# Fitting a helical minibinder to a DUF1573 protein

How does a helix settle onto a surface that mixes charged, polar and oily groups? That is the problem posed by this site on a bacterial DUF1573 domain-containing protein, where strands bearing lysine, serine and isoleucine run beside loops bearing proline, valine and asparagine.

The target sequence: MMHFKSTPFTGGIKLVVLIAITLVSNSSFAQNEASNENIGSFTFEEEIIDYGTIQQNDNGLRTFKFTNSGYAPIVISKIKTTCGCTVPYYAKKPILPGESSMINIKYATSRVGRFSKAITVISNADISQKRLQIKGNVISNKTVSLNQ

The starting binder, 94 residues long: SEEEEKFKEKVKKFKEEFNKRLGAFRKEVRSIPNPSEEELKKMMATLEELMADLDKMSKEIEKFDGLEEDDEDIDKLEIETIKWIVAVYTELLQ

The predicted pose of the binder on its target:
Amino acid sequence: MMHFKSTPFTGGIKLVVLIAITLVSNSSFAQNEASNENIGSFTFEEEIIDYGTIQQNDNGLRTFKFTNSGYAPIVISKIKTTCGCTVPYYAKKPILPGESSMINIKYATSRVGRFSKAITVISNADISQKRLQIKGNVISNKTVSLNQ
Amino acid sequence: SEEEEKFKEKVKKFKEEFNKRLGAFRKEVRSIPNPSEEELKKMMATLEELMADLDKMSKEIEKFDGLEEDDEDIDKLEIETIKWIVAVYTELLQ
């Protein structure tokens, strides 16, 4: 068992070491807030999800999976979408370095036709307004054209 | 419209006041280079209040067309505020 003793030599050497540690520490919190050294980064498995050709009212739920490949936690503030999209899920807690998480997007597949929609992820990451995309083509069921 | 003009003035006043609050927060942080756990928790509470106010304003802006510049300004304030939240959170983990 290693026993760590305090030595009676407390003069210049220990004082200099304590001063050096203190000086280094004092420069890190308040001054490194905007530093890229301690910043999160998104690495998405896919940044564009193509639904392909799908039937009207098919399942519109898709998932963007990502890892924080940076060196600081990521907090997602909000996710901006255009008409026809909702965001059922994204992590509200910090995503730590090396941790993976997901963003769920739901497109309104009741809307027939081709679509291309932008999704913007607002965060503290290095790309603070990260752009994602969904696209596809919804074809009509044609089984519901009833006579009035 | 009169309602739209009143809201634009509300947004301008909000941005001015928010920048004063965030500036005061930054000044306080610089005055405490080695904050205690209690001081960090107080900083976090302040930042959470700031984020709540930004979220509320962002939702109000969404009700109006033609406020894209103001919406972008709010996004920038959110990003700065979140950067502070992460910095304080990281210190609390230690």

Every structure and outcome here is computed, with none measured in an assay. Each variant makes one replacement in the working design, the best binder so far, and is compared with it.

## The face of the third helix

Binder Ile82 rests against target Val75, Ser77 and Asn124. Does Ile82Phe improve predicted binding, or is it a liability?

Result: It is a large predicted liability. The variant has no reliable placement on the target, perhaps because a rigid ring needs more room than this spot offers.

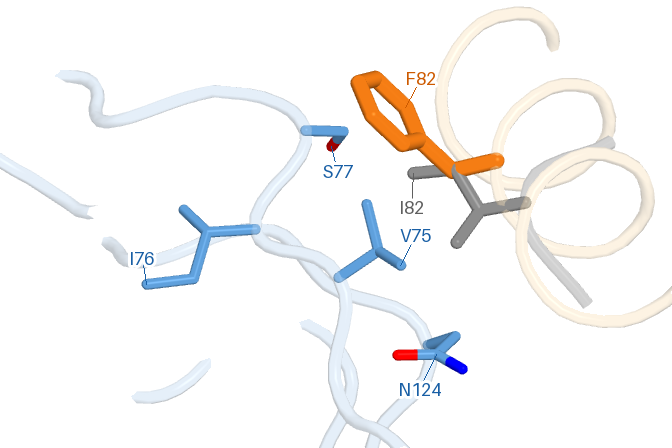
Ile82Phe, with the old side chain gray, the new one orange, and target Val75, Ile76, Ser77 and Asn124 blue. These views use one predicted model apiece and draw its polar contacts as dashes; some don't hold up in repeat predictions, and the text doesn't count them.

Binder Glu78 hydrogen-bonds to target Ser77 and lies against target Lys78, forming a salt bridge with it. Is Glu78Met a neutral change for modelled binding?

Result: No, it is predicted to be detrimental, and the binder's position becomes uncertain. Methionine lacks the carboxylate behind those polar contacts, which this design may depend on.

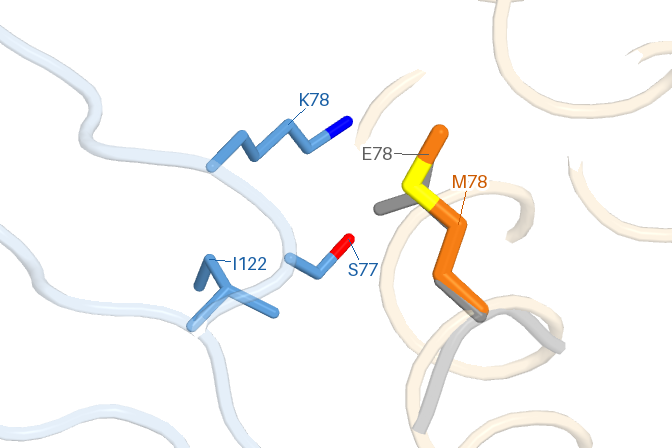
Glu78Met, overlaid on the earlier pose, near target Ser77, Lys78 and Ile122.

Binder Tyr89 leans on target Pro94. Would dropping Tyr89Phe mean missing a better predicted binder?

Result: No, computed binding declines. Only a hydroxyl is removed, which suggests that it contributes, but there is no dependable pose to show how.

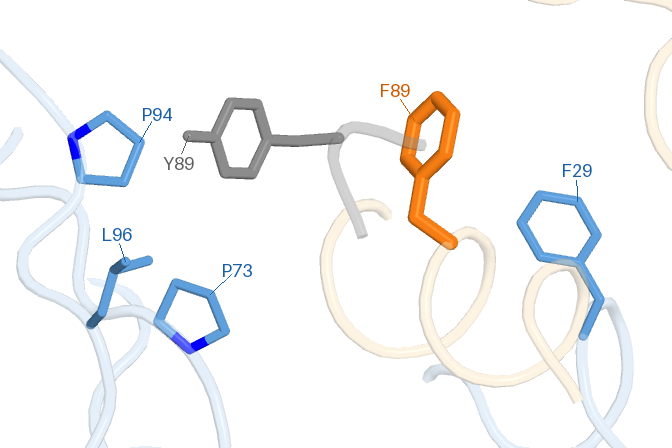
Tyr89Phe, overlaid on the earlier pose, near target Phe29, Pro73, Pro94 and Leu96.

Binder Asp75 forms salt bridges with target Lys78 and Lys80. Is Asp75Phe expected to help binding or hurt it?

Result: It is expected to hurt badly, and no clear binding arrangement emerges. The likely cost is the loss of a negative charge beside the positive lysines.

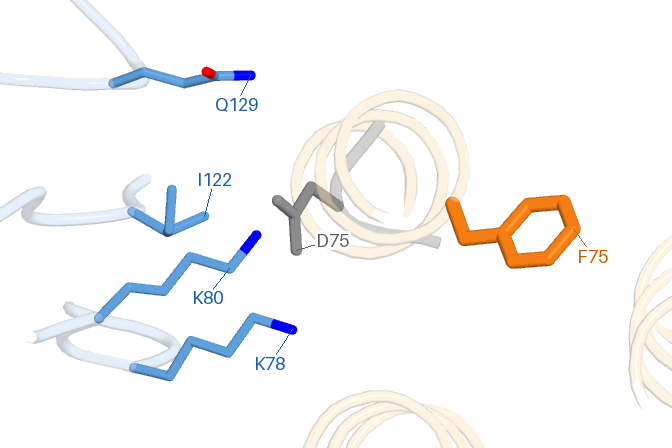
Asp75Phe, overlaid on the earlier pose, near target Lys78, Lys80, Ile122 and Gln129.

Asp75Tyr exchanges the same lysine-paired aspartate of the binder for a ring with a hydroxyl. Is this replacement neutral?

Result: No, predicted binding is far worse, again without a trustworthy pose. A hydroxyl can form hydrogen bonds, but apparently a bulky, uncharged ring cannot stand in for a compact acid.

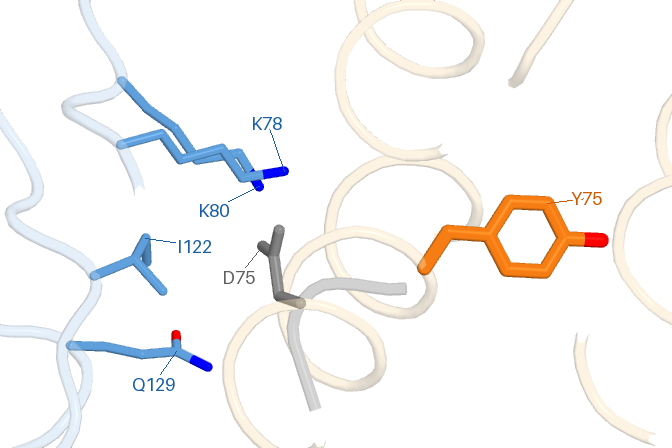
Asp75Tyr, overlaid on the earlier pose, near target Lys78, Lys80, Ile122 and Gln129.

## The loop after the first helix

Binder Pro35 touches target Phe29. Would passing over Pro35Ile mean missing an improvement?

Result: No, modelled binding falls sharply and the complex is poorly defined. Isoleucine is also nonpolar, so the missing ingredient may be proline's restraint on the loop backbone.

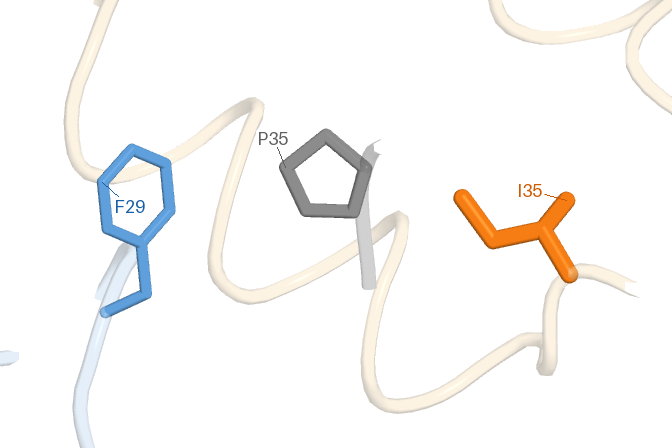
Pro35Ile, overlaid on the earlier pose, near target Phe29.

## Along the target's strands

The working design is still the starting one, with its Ile82 against target Val75, Ser77 and Asn124. Is Ile82Tyr an asset or a liability?

Result: It is predicted to be a severe liability, leaving no reliable pose. Tyrosine fares like phenylalanine, which points to their shared bulk as the trouble.

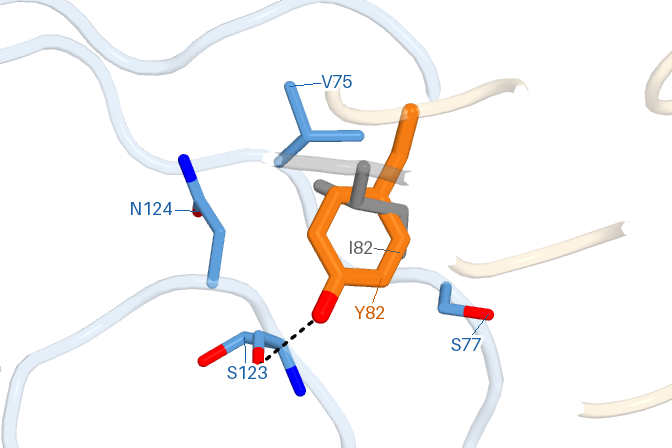
Ile82Tyr beside target Val75, Ser77, Ser123 and Asn124.

Glu78Ile puts a branched hydrocarbon where the binder's glutamate meets target Ser77 and Lys78. Does it leave predicted binding unchanged?

Result: No, the prediction is much worse, with the binder's placement unresolved. Isoleucine gives up the same polar contacts as methionine, and its branching near the backbone may make it harder to accommodate.

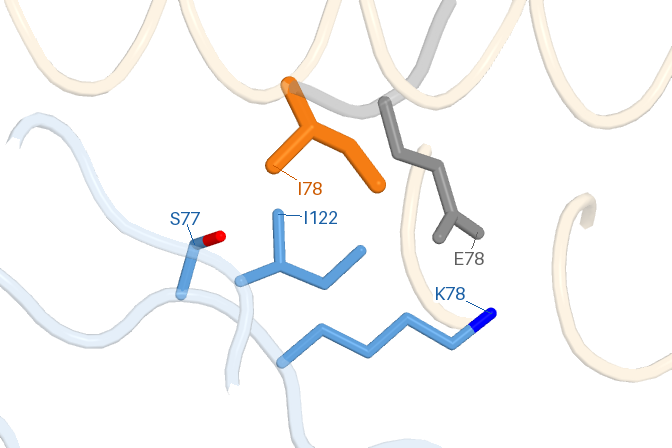
Glu78Ile beside target Ser77, Lys78 and Ile122.

Binder Asp71 makes a salt bridge with target Lys80. Would leaving out Asp71Glu sacrifice a better design?

Result: No, it is predicted to bind about the same, so Asp71 stays. The longer acid keeps the salt bridge, although binder Glu78 loses its hydrogen bond to target Ser77. Exact reach seems to matter little at position 71.

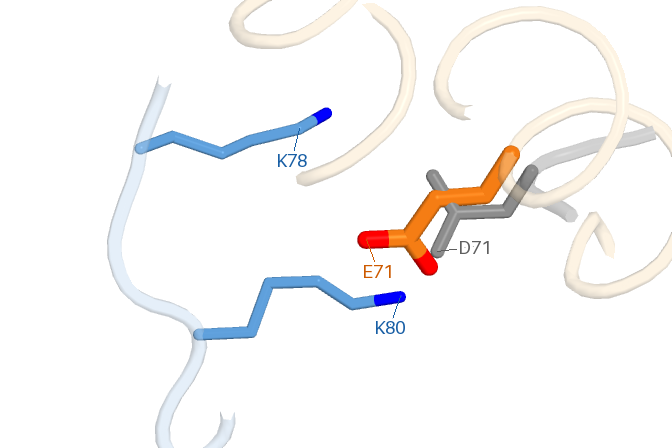
Asp71Glu beside target Lys78 and Lys80.

## The second helix and the Lys78 patch

Binder Glu37, early in the second helix, has no lasting contact with the target. Does Glu37Lys improve predicted binding or weaken it?

Result: It improves predicted binding and joins the working design. Lys37 makes no lasting contact either, so the contacts do not explain the gain. Reversing the charge might affect the binder's own fold or its longer-range electrostatics.

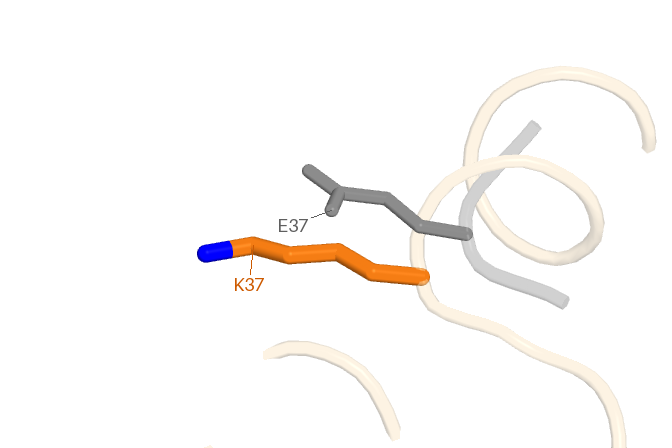
Glu37Lys, with no target residue near enough to draw.

With Lys37 in place, binder Glu78 still hydrogen-bonds to target Ser77 and pairs with target Lys78. Is Glu78Met neutral in this setting?

Result: No, it is computed to be detrimental. Methionine lies against both target residues and the pose shifts, bringing binder Met51 onto target Ser77 and binder Asp71 into a salt bridge with target Lys78. These additions apparently do not repay the loss of glutamate's polar contacts.

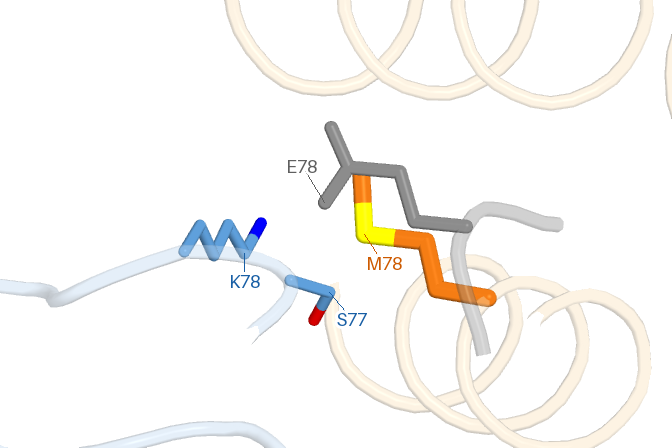
Glu78Met beside target Ser77 and Lys78.

Binder Ser58 hydrogen-bonds to target Lys78 from the second helix. Would dropping Ser58Gln mean missing a better predicted binder?

Result: No, expected binding declines. Glutamine keeps the hydrogen bond and adds packing against the lysine, but binder Tyr89 loses a contact with target Pro73. The longer side chain may gain locally at the expense of the fit farther away.

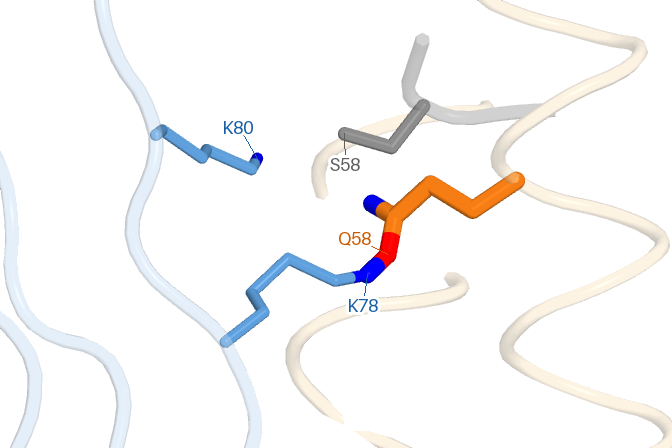
Ser58Gln beside target Lys78 and Lys80.

## The middle of the third helix

Binder Glu80 has no regular partner on the target. Does Glu80Asp help or hinder?

Result: Neither; it is predicted to be neutral and is not carried forward. Aspartate finds no partner either, and keeping the charge probably leaves this surface much as it was.

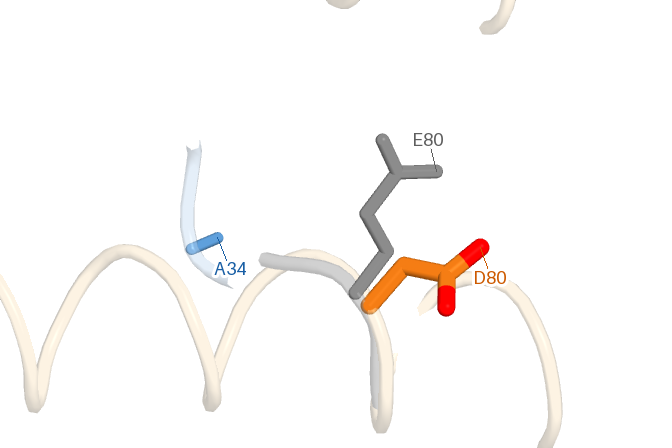
Glu80Asp near target Ala34.

Ile82Thr places a smaller, polar side chain where the binder's isoleucine meets target Val75, Ser77 and Asn124. Is it neutral as far as modelled binding goes?

Result: No, it brings a large predicted benefit and joins Lys37 in the working design. Threonine stays against target Val75 and Asn124 as the pose shifts. Binder Val29 leaves target Phe29, and binder Glu78 loses its hydrogen bond to target Ser77. Given how the aromatic rings fared, a small polar group probably lets the helix sit better on this partly polar patch.

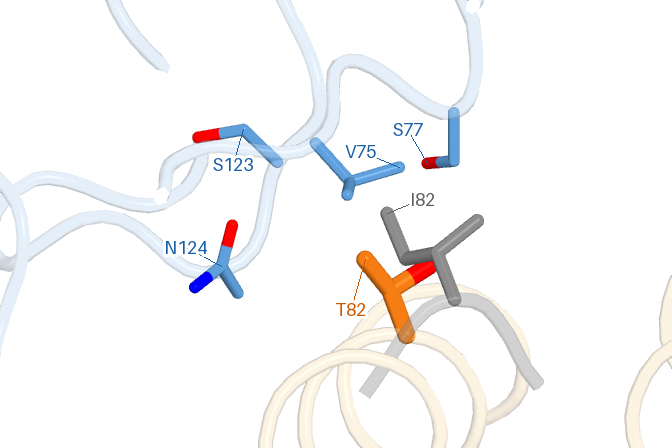
Ile82Thr beside target Val75, Ser77, Ser123 and Asn124.

## The flanks and centre of the interface

Binder Arg26, in the first helix, makes no persistent target contact. Would setting Arg26Tyr aside mean missing an improvement?

Result: No, predicted binding weakens. Tyrosine meets target Val16 and the binder moves, with its Val29 touching target Leu15 and its Trp84 touching target Ile19. These oily contacts lie outside the main site and may draw the binder away from a better fit.

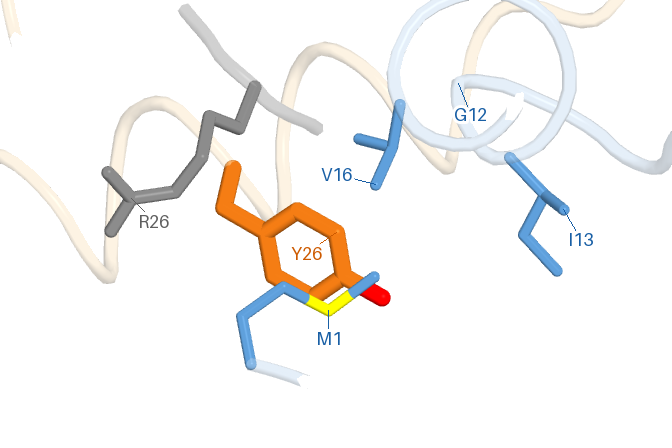
Arg26Tyr near target Met1, Gly12, Ile13 and Val16.

In the working design, which carries Thr82, binder Glu78 lies along target Lys78 and forms a salt bridge with it. Does Glu78Met improve predicted binding here, or is it a liability?

Result: It improves predicted binding and is kept. Methionine stays against target Lys78 while the pose shifts. Binder Asp71 gains a salt bridge to that lysine, and binder Thr82 gains a hydrogen bond to target Ser77.

Only Ile82Thr separates this setting from the previous test of Glu78Met. A plausible reading is that threonine can give Ser77 the polar partner that isoleucine cannot, freeing binder position 78 to serve as a packing residue.

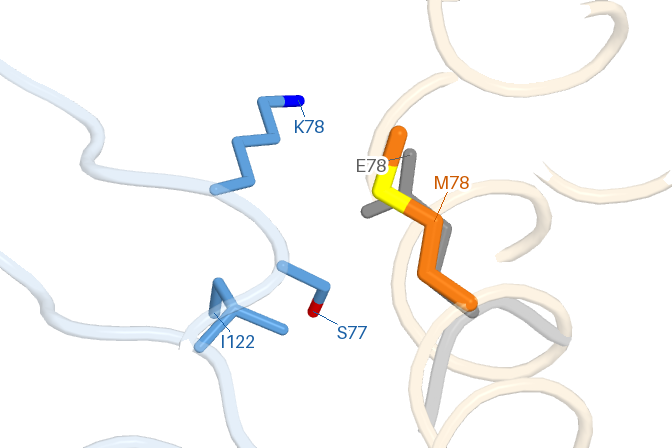
Glu78Met beside target Ser77, Lys78 and Ile122.

Binder Glu91 touches target Phe29 in the starting design but has no stable contact in the working design. Is Glu91Gln a neutral change?

Result: Yes, computed binding is about the same, and Glu91 stays. Glutamine also lacks a stable contact, suggesting that this charge matters little.

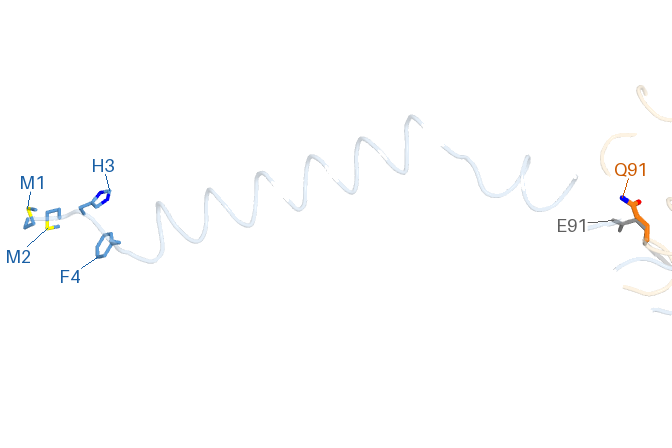
Glu91Gln near target Met1, Met2, His3 and Phe4.

## The interface as a whole

The best design carries Glu37Lys, Ile82Thr and Glu78Met. It is predicted to bind far better than the start, with a confidently modelled interface.

Its sequence: SEEEEKFKEKVKKFKEEFNKRLGAFRKEVRSIPNPSKEELKKMMATLEELMADLDKMSKEIEKFDGLEEDDEDIDKLMIETTKWIVAVYTELLQ

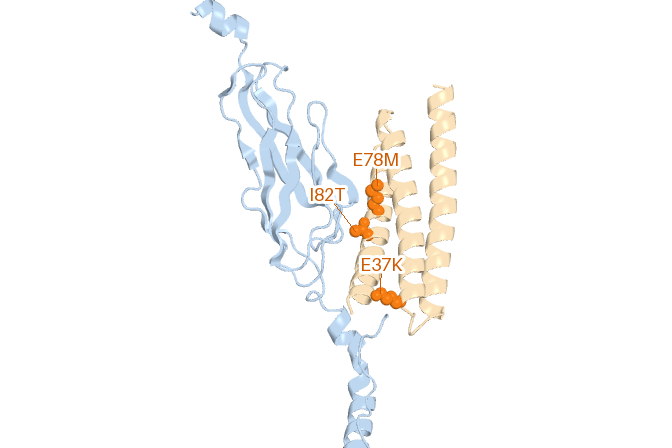
The final complex, with the target pale blue, the binder pale orange and the side chains that differ from the start as orange spheres.

The predictions favor an interface carried mainly by the binder's third helix. Acids at binder positions 71 and 75 face target Lys78 and Lys80, with either aspartate or glutamate tolerated at 71. Position 82 is best served, among the residues tried, by a small, polar threonine. Position 78 favors flexible methionine when that threonine is present, and glutamate when isoleucine is there instead.

Around this centre, binder Ile79 covers target Ile122, Ser128 and Gln129, while binder Val86 and Tyr89 meet the loops carrying target Pro73, Val75 and Pro94. Binder Met51, Glu72 and Lys83 reach target Ser77, Gln129 and Asn124, respectively. Of these surrounding positions only 89 is tested, and it favors tyrosine over phenylalanine. The predictions also prefer serine to glutamine at binder position 58, proline to isoleucine at 35, and lysine to glutamate at 37.

They argue against aromatic rings at binder positions 75 and 82, isoleucine at 78 (tested only beside Ile82), and tyrosine at 26. What this target appears to want is charge matched to its lysines, a polar partner for its Ser77, and nonpolar packing that leaves the helix room to settle.